The starting design is a nanobody with no settled place on its target, a bacterial histidinol-phosphatase: the model cannot position it with any confidence. All the structures here are computed, and each effect on binding is a judgment drawn from how a structure prediction model rates the interface, with nothing measured.

The target's sequence is: MTSYHVHSRWSDGAATIEEIVREAERLGLEEIGISDHLVLYPYGSHIEWSMPVDRLGEYVDEVLAASRFARSARVRLGIEVDYLPETIESVRELLRPYPFDYVIGSVHFIDGFPVDEHRRYWDTLSPEMVNETWRGYYARVADMARSRVFDIAAHLDLPKKFGHSPTADLSEEVHAVLDAVAASDMAIEINTSGWHQPANEAYPAPWIIRAARSREVPIVITADAHNPKYLIRGYGDAHKLAREAGHTAVARYHLRKRLSVPI

The nanobody starts as: EVQLQESGGGLVQAGGSLRLSCAASGRTFSIFHMGWFRQAPGKEREFVAEIIGGGVFTYYADSVKGRFTISRDNAKNTVYLQMNSLKPEDTAVYYCAASSRPLDEADYWGQGTQVTVSS

Modelled complex:
């Protein structure tokens, strides 16, 4: 059992990397990955929930140091990086010198629209504007996949977080995302944190997990844990979703190489 | 530490306009959200408008949408609220707010500036 989507105090998590590794070992995890936020925001403001960009090397060193003292769990060097068209090439160069095991890609902003920061930014949108925002989100995720910077596509249907579902049929947009993910040799995550949001559903919805299977897109089960007590929250239900969609394995990573492990 | 200073309040006739300013000083790189709240006598403080991410995204309360415009000058660390078609119910003390997170619990507040709209 692994947990690859985990935040420490380097970004917006509650615990140190050492505390996270100790809890992963107490839970009997085979692998624990640290994947704090990194955002290269193009419009001059610092993103408070991101690690300081100029301290990326210190983050890497601390994760690698944790792997030296861990006794029973393998510690993996991960990162969760925002895809922004304006800075993606700078991100590519910024990550290159470091021995990441995996890189999670996320879309939290669409031309400055903060997708998951607060429900009120969605509440004032007309149904058609909700649909257009969803289309823009999926288009951005597909572009993220095509950049080939990332190994794992995070929370594919994140815009549902506060309960704002599209009224239009966006199946074609989702299929385009999954086609881009497959063509770029990426996995998607099944993210259990969605069950603890107004959406009350894992990211992504079950039909998307099935559509990923039909394309042989690998999956990773994650909790998006901001506190060590949540490292494997909802994993039982996520394994059930994966099996019901026909997935027989989950992905693991070492130095950007994917390994398939039976579930 | 961030300090916020409002200006531009005053008395105006219904249908008129005012422009509020809020100058931020100190560790302004730490504020991602800036905006305006208002409080009328005997009422709770209510959200008016918010500007996010260096001015790229704006959000308004329903009661002011289409009449008020929030903008930001990042070079001056100043946010503006252009208030048009003012109504007597817009009468309130207007507070500038700033935070690294959505303004539900703003980290920093100005002292407020009075706006009075006479009928």
């Amino acid at each position: 059992m692994t947990s690859y989507h985990v935040h420490s105090r380097w970004s917006d998590g509650a615990a140190t990397i050492e505390e996270i590794v100790r809890e992963a070992e107490r839970l009997g995890l085979e692998e624990i990955g640290i994947s704090d936020h990194l955002v290269l925001y193009p419009y001059g403001s610092h993103i408070e929930w991101s690690m300081p960009v100029d301290r990326l090397g210190e983050y890497v060193d601390e994760v690698l140091a944790a792997s030296r003292f861990a006794r029973s769990a393998r510690v993996r060097l991960g990162i969760e990086v925002d895809y922004l068209p304006e800075t993606i090439e700078s991100v590519r160069e910024l990550l290159r010198p470091y021995p990441f095991d995996y890189v999670i890609g996320s879309v939290h902003f669409i031309d400055g629209f903060p997708v998951d920061e607060h429900r009120r930014y969605w509440d004032t949108l007309s149904p058609e504007m909700v649909n257009e925002t969803w289309r823009g989100y999926y288009a951005r995720v597909a572009d993220m996949a095509r950049s080939r910077v990332f190994d794992i596509a995070a929370h594919l249907d994140l815009p549902k977080k506060f309960g704002h579902s599209p009224t239009a049929d966006l199946s074609e947009e989702v299929h385009a995302v999954l086609d881009a993910v497959a063509a770029s040799d990426m996995a998607i995550e099944i993210n259990t944190s969605g069950w603890h949001q107004p959406a009350n559903e894992a990211y992504p919805a079950p039909w998307i997990i099935r559509a990923a299977r039909s394309r042989e897109v690998p999956i990773v089960i994650t909790a998006d844990a901001h506190n060590p007590k949540y490292l494997i929250r909802g994993y039982g239900d996520a394994h059930k979703l994966a099996r019901e969609a026909g997935h027989t394995a989950v992905a693991r990573y070492h130095l950007r190489k994917r390994l398939s492990v039976p579930i | 530490e961030v300090q916020l200073q409002e200006s531009g309040g005053g008395l105006v006739q219904a249908g008129g306009s005012l422009r509020l300013s809020c100058a931020a000083s100190g560790r302004t790189f730490s504020i991602f959200h800036m905006g305006w709240f208002r409080q009328a006598p005997g009422k709770e403080r209510e959200f008016v408008a918010e500007i996010i991410g260096g001015g790229v995204f704006t959000y308004y309360a329903d009661s002011v949408k289409g009449r008020f415009t929030i903008s930001r000058d990042n070079a001056k660390n100043t946010v503006y609220l252009q208030m048009n078609s003012l109504k007597p119910e817009d009468t309130a003390v207007y507070y500038c707010a700033a935070s690294s997170r959505p303004l539900d619990e703003a980290d920093y507040w100005g002292q407020g500036t009075q706006v009075t709209v006479s009928s």

Residues are numbered straight along each chain, without an antibody numbering scheme. Each step alters the working design, meaning the best one so far, and is compared with it. Changes are always made to the nanobody.

What does F32T do in CDR1? It trades a large aromatic ring, with no reliable contacts to speak of yet, for a small polar side chain. The variant is predicted to bind far better and becomes the working design. The nanobody now has a defined pose, with T32 just grazing the target's S45, H46 and I47. Since threonine touches so little, the gain probably comes from removing a ring that was in the way.

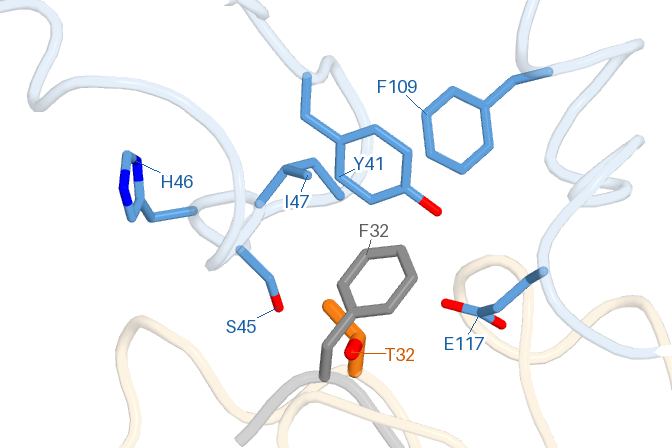
F32T beside the target's S45, H46 and I47, with the old side chain gray, the new one orange and target residues blue. The close-ups each come from a single predicted structure, whose polar contacts are dashed; some don't hold up in repeat predictions, and the text doesn't count them.

How does E50D/P102I fare? In CDR2, E50 forms a salt bridge with the target's R120 and both hydrogen-bonds to and packs against Y121. In CDR3, P102 rests on the target's E117, H118 and Y121. Predicted binding is far worse, and the pose dissolves. Aspartate keeps the charge but may be too short to reach its partners, while isoleucine may crowd the site. Either could be responsible.

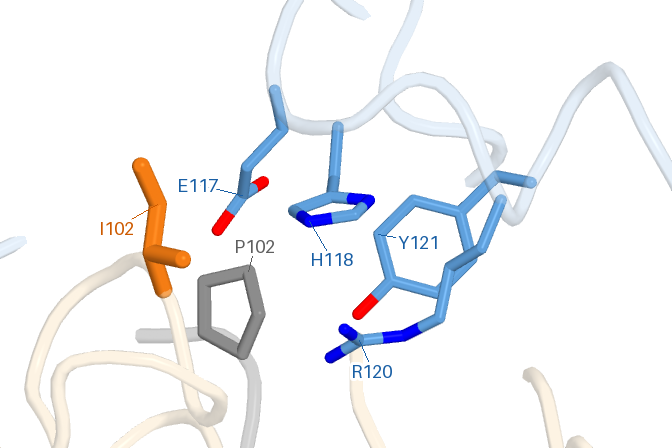
P102I with the target's E117, H118, R120 and Y121.

What about T32F/V56T? T32 brushes the target's S45 to I47, and V56 in CDR2 has no consistent partner. This pair is predicted to bind far worse, with no dependable placement. Phenylalanine is the likely cause, as the starting design had the same ring and the same problem, though V56T is not tested separately.

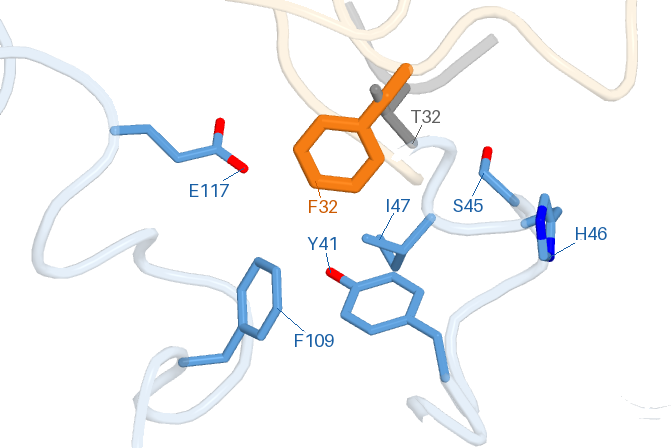
T32F near the target's Y41, S45, H46 and I47.

Where does G53V/S100P/D104L lead? G53 in CDR2 lightly touches the target's Y41 and G112. In CDR3, S100 lies against the target's E48, and D104 makes a hydrogen bond to H118 and a salt bridge to R120. The prediction is for far worse binding, and the model can no longer seat the nanobody. The step adds bulk, stiffens a loop and removes a charge all at once, so it cannot tell us which matters.

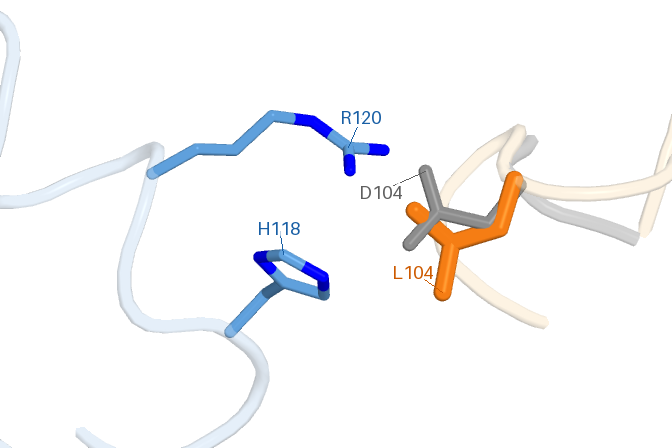
D104L with the target's H118 and R120, the variant laid onto the earlier design's pose.

What comes of F29D/I31V/R101K? In CDR1, F29 packs against the target's H46 and shares a backbone-to-backbone hydrogen bond with it, while the backbone of I31 bonds to S45. R101 in CDR3 only skims the target's E48. The trio is predicted to bind better, and all three changes join the working design.

D29 loses the packing, but both backbone bonds survive, as suits contacts that need no particular side chain. K101 still skims E48. Over in CDR2, F57 shifts from the target's D111 and G112 toward Y121, and Y59 gains contact with R120. That reseating may explain the gain, but no single change can claim it.

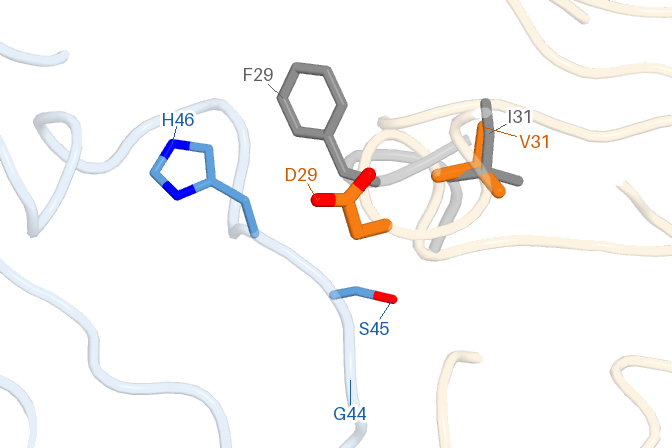
F29D and I31V alongside the target's G44, S45 and H46.

What happens with T28S/D29E/F57Y? T28 in CDR1 grazes the target's S45, D29 holds the backbone bond to H46, and F57 packs on F113 and Y121. Binding is predicted to be far worse, and no clear pose remains. Tyrosine's hydroxyl might fit poorly among the target's rings, or the CDR1 changes might disturb that loop. Substitutions that look conservative can add up to a large effect.

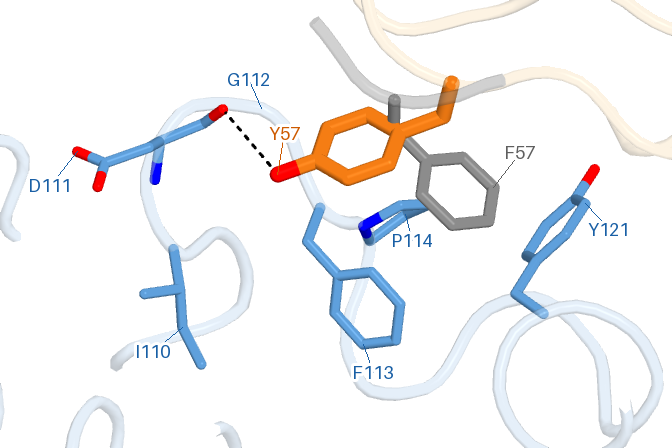
F57Y among the target's D111, G112, F113, P114 and Y121.

What does S100P do alone? The serine sits against the target's E48. Predicted binding is about the same, so the working design keeps S100. Proline packs on E48 too, which suggests that the hydroxyl is dispensable and that the loop can accept a more rigid backbone here.

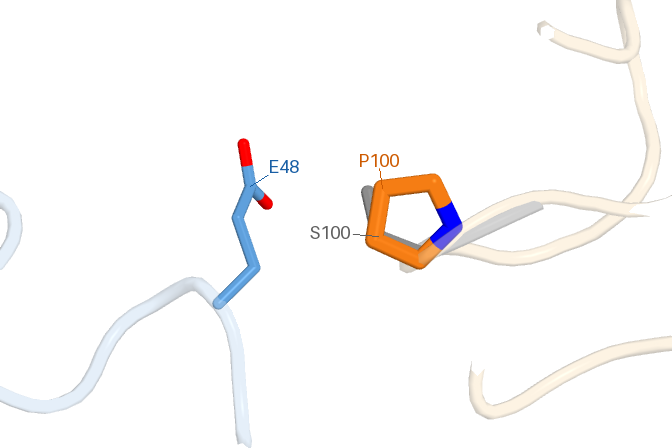
S100P next to the target's E48.

How does V31T/I52L/K101R turn out? V31 bonds through its backbone to the target's S45, I52 in CDR2 packs on P114 and Y121, and K101 is at the fringe of E48. The variant is predicted to bind far worse and loses its defined position. Arginine at 101 was compatible with a pose earlier, so suspicion falls more on the other two. Leucine branches farther from the backbone than isoleucine and may fit differently, but that remains a guess.

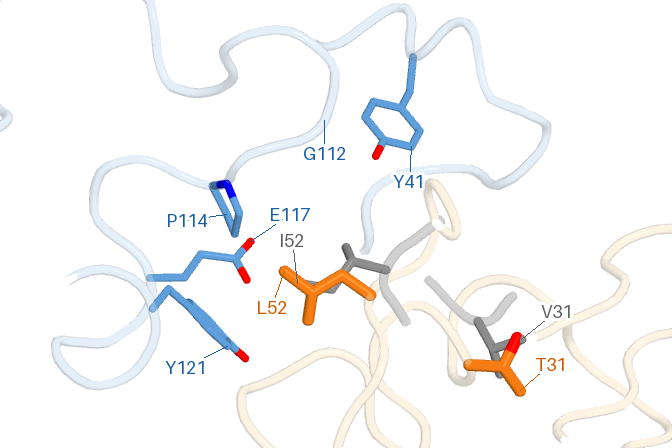
I52L and V31T with the target's Y41, G112, P114, E117 and Y121.

And H33Y/P102Y? H33 in CDR1 hydrogen-bonds to the target's E117, and P102 lies on E117, H118 and Y121. Far worse binding is predicted, with the placement left uncertain. Both changes put a larger ring near E117, so crowding is plausible, as is the loss of the histidine's bond.

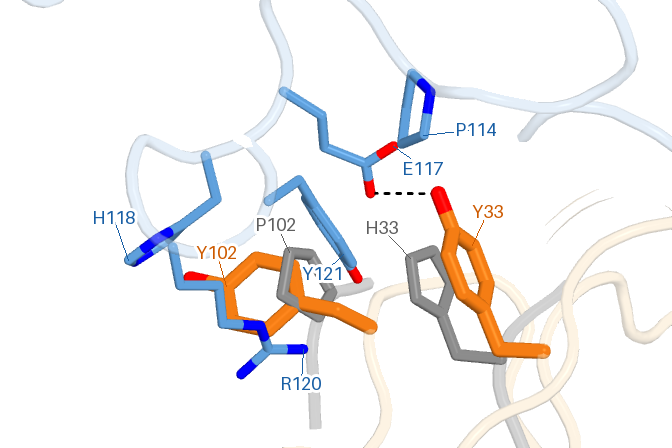
P102Y and H33Y around the target's P114, E117, H118, R120 and Y121.

What is the effect of F57D? The phenylalanine packs against the target's F113 and Y121. With this one change, the design is predicted to bind far worse and has no trustworthy pose. A short, charged side chain presumably cannot replace a ring on this aromatic patch, and the target's nearby D111 may repel it as well.

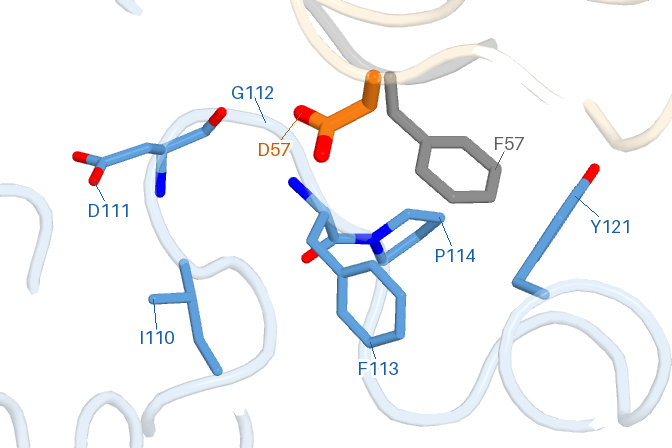
F57D with the target's D111, G112, F113, P114 and Y121.

What does T32L bring? T32 makes only glancing contact with the target's Y41, S45, H46 and I47. The prediction hardly moves, and threonine stays. Leucine packs against Y41 and I47, but the backbone bond from V31 to S45 disappears, so gain and loss may cancel. The position seems to have room for a medium aliphatic side chain, though apparently not for phenylalanine.

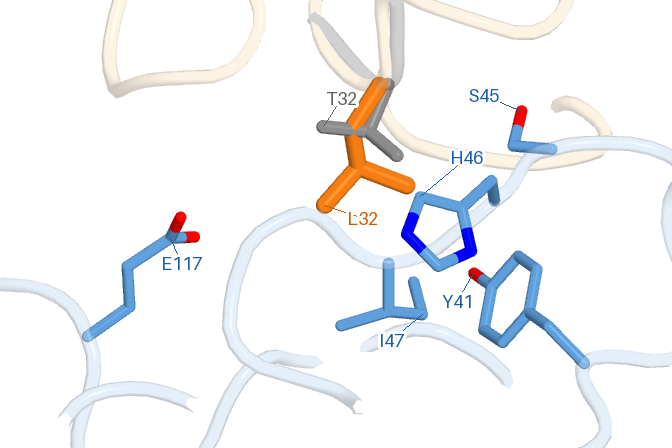
T32L beside the target's Y41, S45, H46 and I47.

How about T28G/Y59H? T28 brushes the target's S45, while Y59 lies across R120, Y121 and T124 on a target helix. The pair is predicted to bind far worse, and the model cannot settle on a pose. Histidine's smaller, more polar ring may cover the helix poorly, although a glycine could also loosen CDR1.

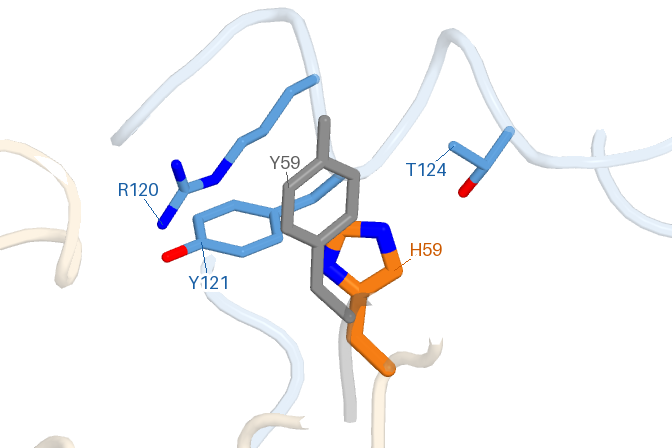
Y59H with the target's R120, Y121 and T124.

What follows from L103V? This CDR3 leucine only just reaches the target's R120. The variant is predicted to bind worse and is set aside. Valine touches R120 just as lightly, so the contacts do not explain the drop.

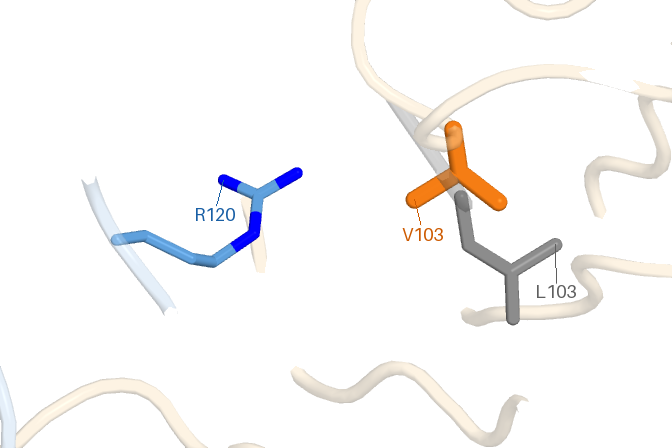
L103V near the target's R120.

What does S100P/P102V produce? S100 rests on the target's E48, and P102 on E117, H118 and Y121. This version is predicted to bind better and takes over as the working design. P100 keeps the E48 contact, while V102 packs on H118, R120 and Y121 and makes a backbone hydrogen bond to E117.

Unlike proline, valine has a backbone NH to donate, and it is smaller than the isoleucine and tyrosine tried here before. Since S100P alone was neutral, P102V is the likely source of the gain, though it may rely on P100 to shape the loop.

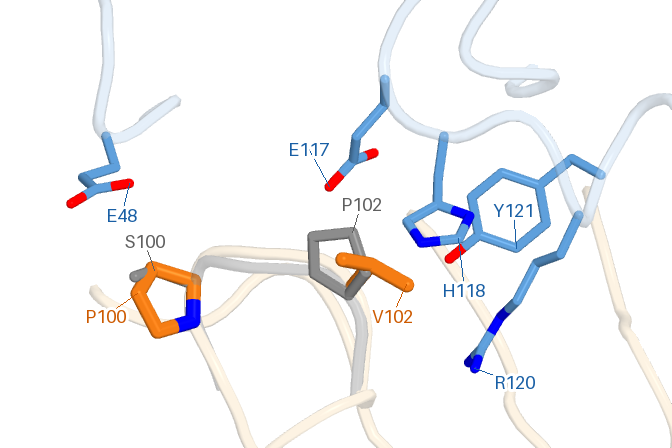
P102V and S100P with the target's E48, E117, H118, R120 and Y121.

What happens with D104L by itself? The aspartate has a hydrogen bond to the target's H118 and a salt bridge to R120. Predicted binding is better, and the leucine is carried forward. L104 packs against H118, and the framework residue K65 picks up a hydrogen bond to the target's T124. Exposed salt bridges often contribute little because water competes for both partners, so nonpolar packing may be worth more here.

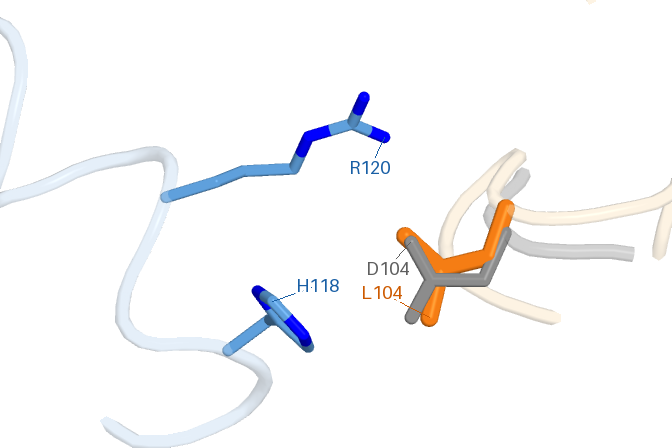
D104L with the target's H118 and R120.

And G53V by itself? The glycine is in slight contact with the target's Y41 and Y43. The variant is predicted to bind worse, so G53 stays. V53 makes a backbone hydrogen bond to Y41, and L104 reaches R120. However, I52 comes away from the target's Y121, V56 leaves Y43, and the bond from K65 to T124 is lost. The added side chain seems to push CDR2 out of place, which may also have contributed when G53V accompanied S100P/D104L.

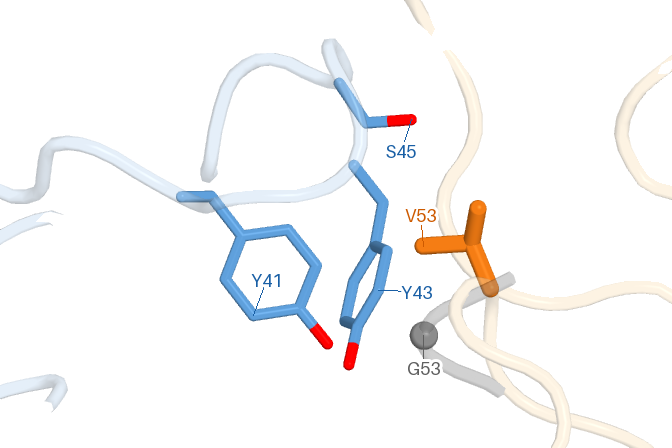
G53V near the target's Y41, Y43 and S45.

What does I52M/F57V/V102L do? I52 packs on the target's Y121, and F57 covers G112, F113, P114 and Y121. V102 has its backbone bond to E117 and packs on E117, H118, R120 and Y121. The combination is predicted to bind far worse, with no convincing pose. All three positions touch Y121, so reshaping them together may spoil the fit around that ring, but their separate effects are unknown.

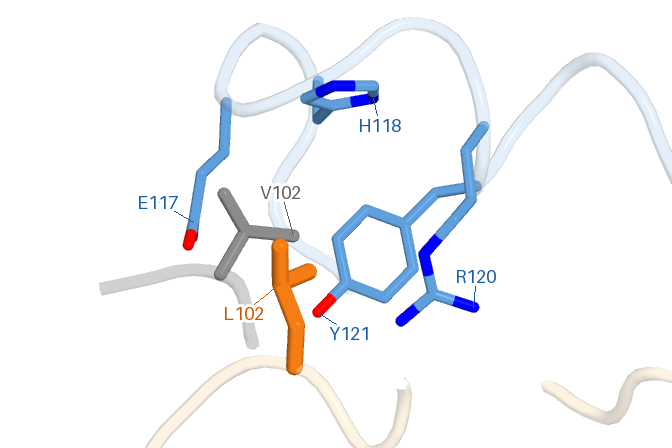
V102L with the target's E117, H118, R120 and Y121.

The best design overall carries F29D/I31V/F32T/S100P/R101K/P102V/D104L. It has a confidently modelled interface and is predicted to bind far better than the start.

Its sequence is: EVQLQESGGGLVQAGGSLRLSCAASGRTDSVTHMGWFRQAPGKEREFVAEIIGGGVFTYYADSVKGRFTISRDNAKNTVYLQMNSLKPEDTAVYYCAASPKVLLEADYWGQGTQVTVSS

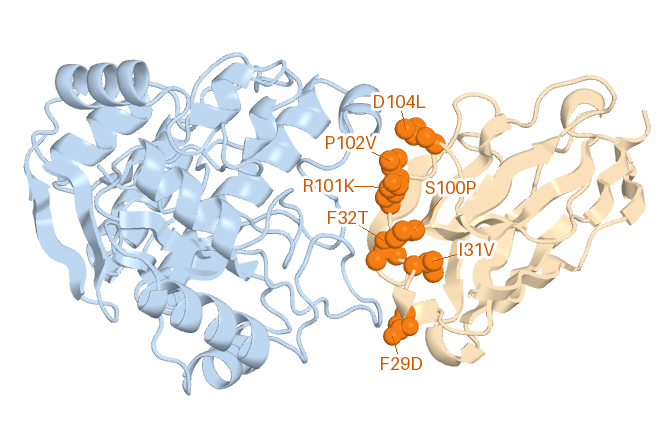
The whole final complex, with the target pale blue, the nanobody pale orange and the side chains that differ from the start as orange spheres.

The predictions favor a binder that surrounds the target's Y121 and its neighbors. On the nanobody, I52, F57, Y59 and V102 supply the packing, with a nonpolar ring at 57 spanning the target's G112 to P114 and a tyrosine at 59 lying along the helix. E50 reaches the target's R120 and Y121, H33 bonds to E117, and K65 bonds to T124. Most of these were changed only in groups or not at all, so the strongest evidence for an individual side chain among them is at 57.

In CDR3, the predictions prefer a compact valine at 102 with its backbone free to bond to the target's E117, leucine at 103, and leucine over aspartate at 104 against H118. CDR1 holds the target's S45 and H46 through backbone bonds from positions 29 and 31, and does well with threonine or leucine at 32. The computed results argue against phenylalanine at 32, an acid at 57, and valine at 53 or 103. They also suggest caution with anything larger than valine at 102, and with changing several residues around the target's Y121 at once.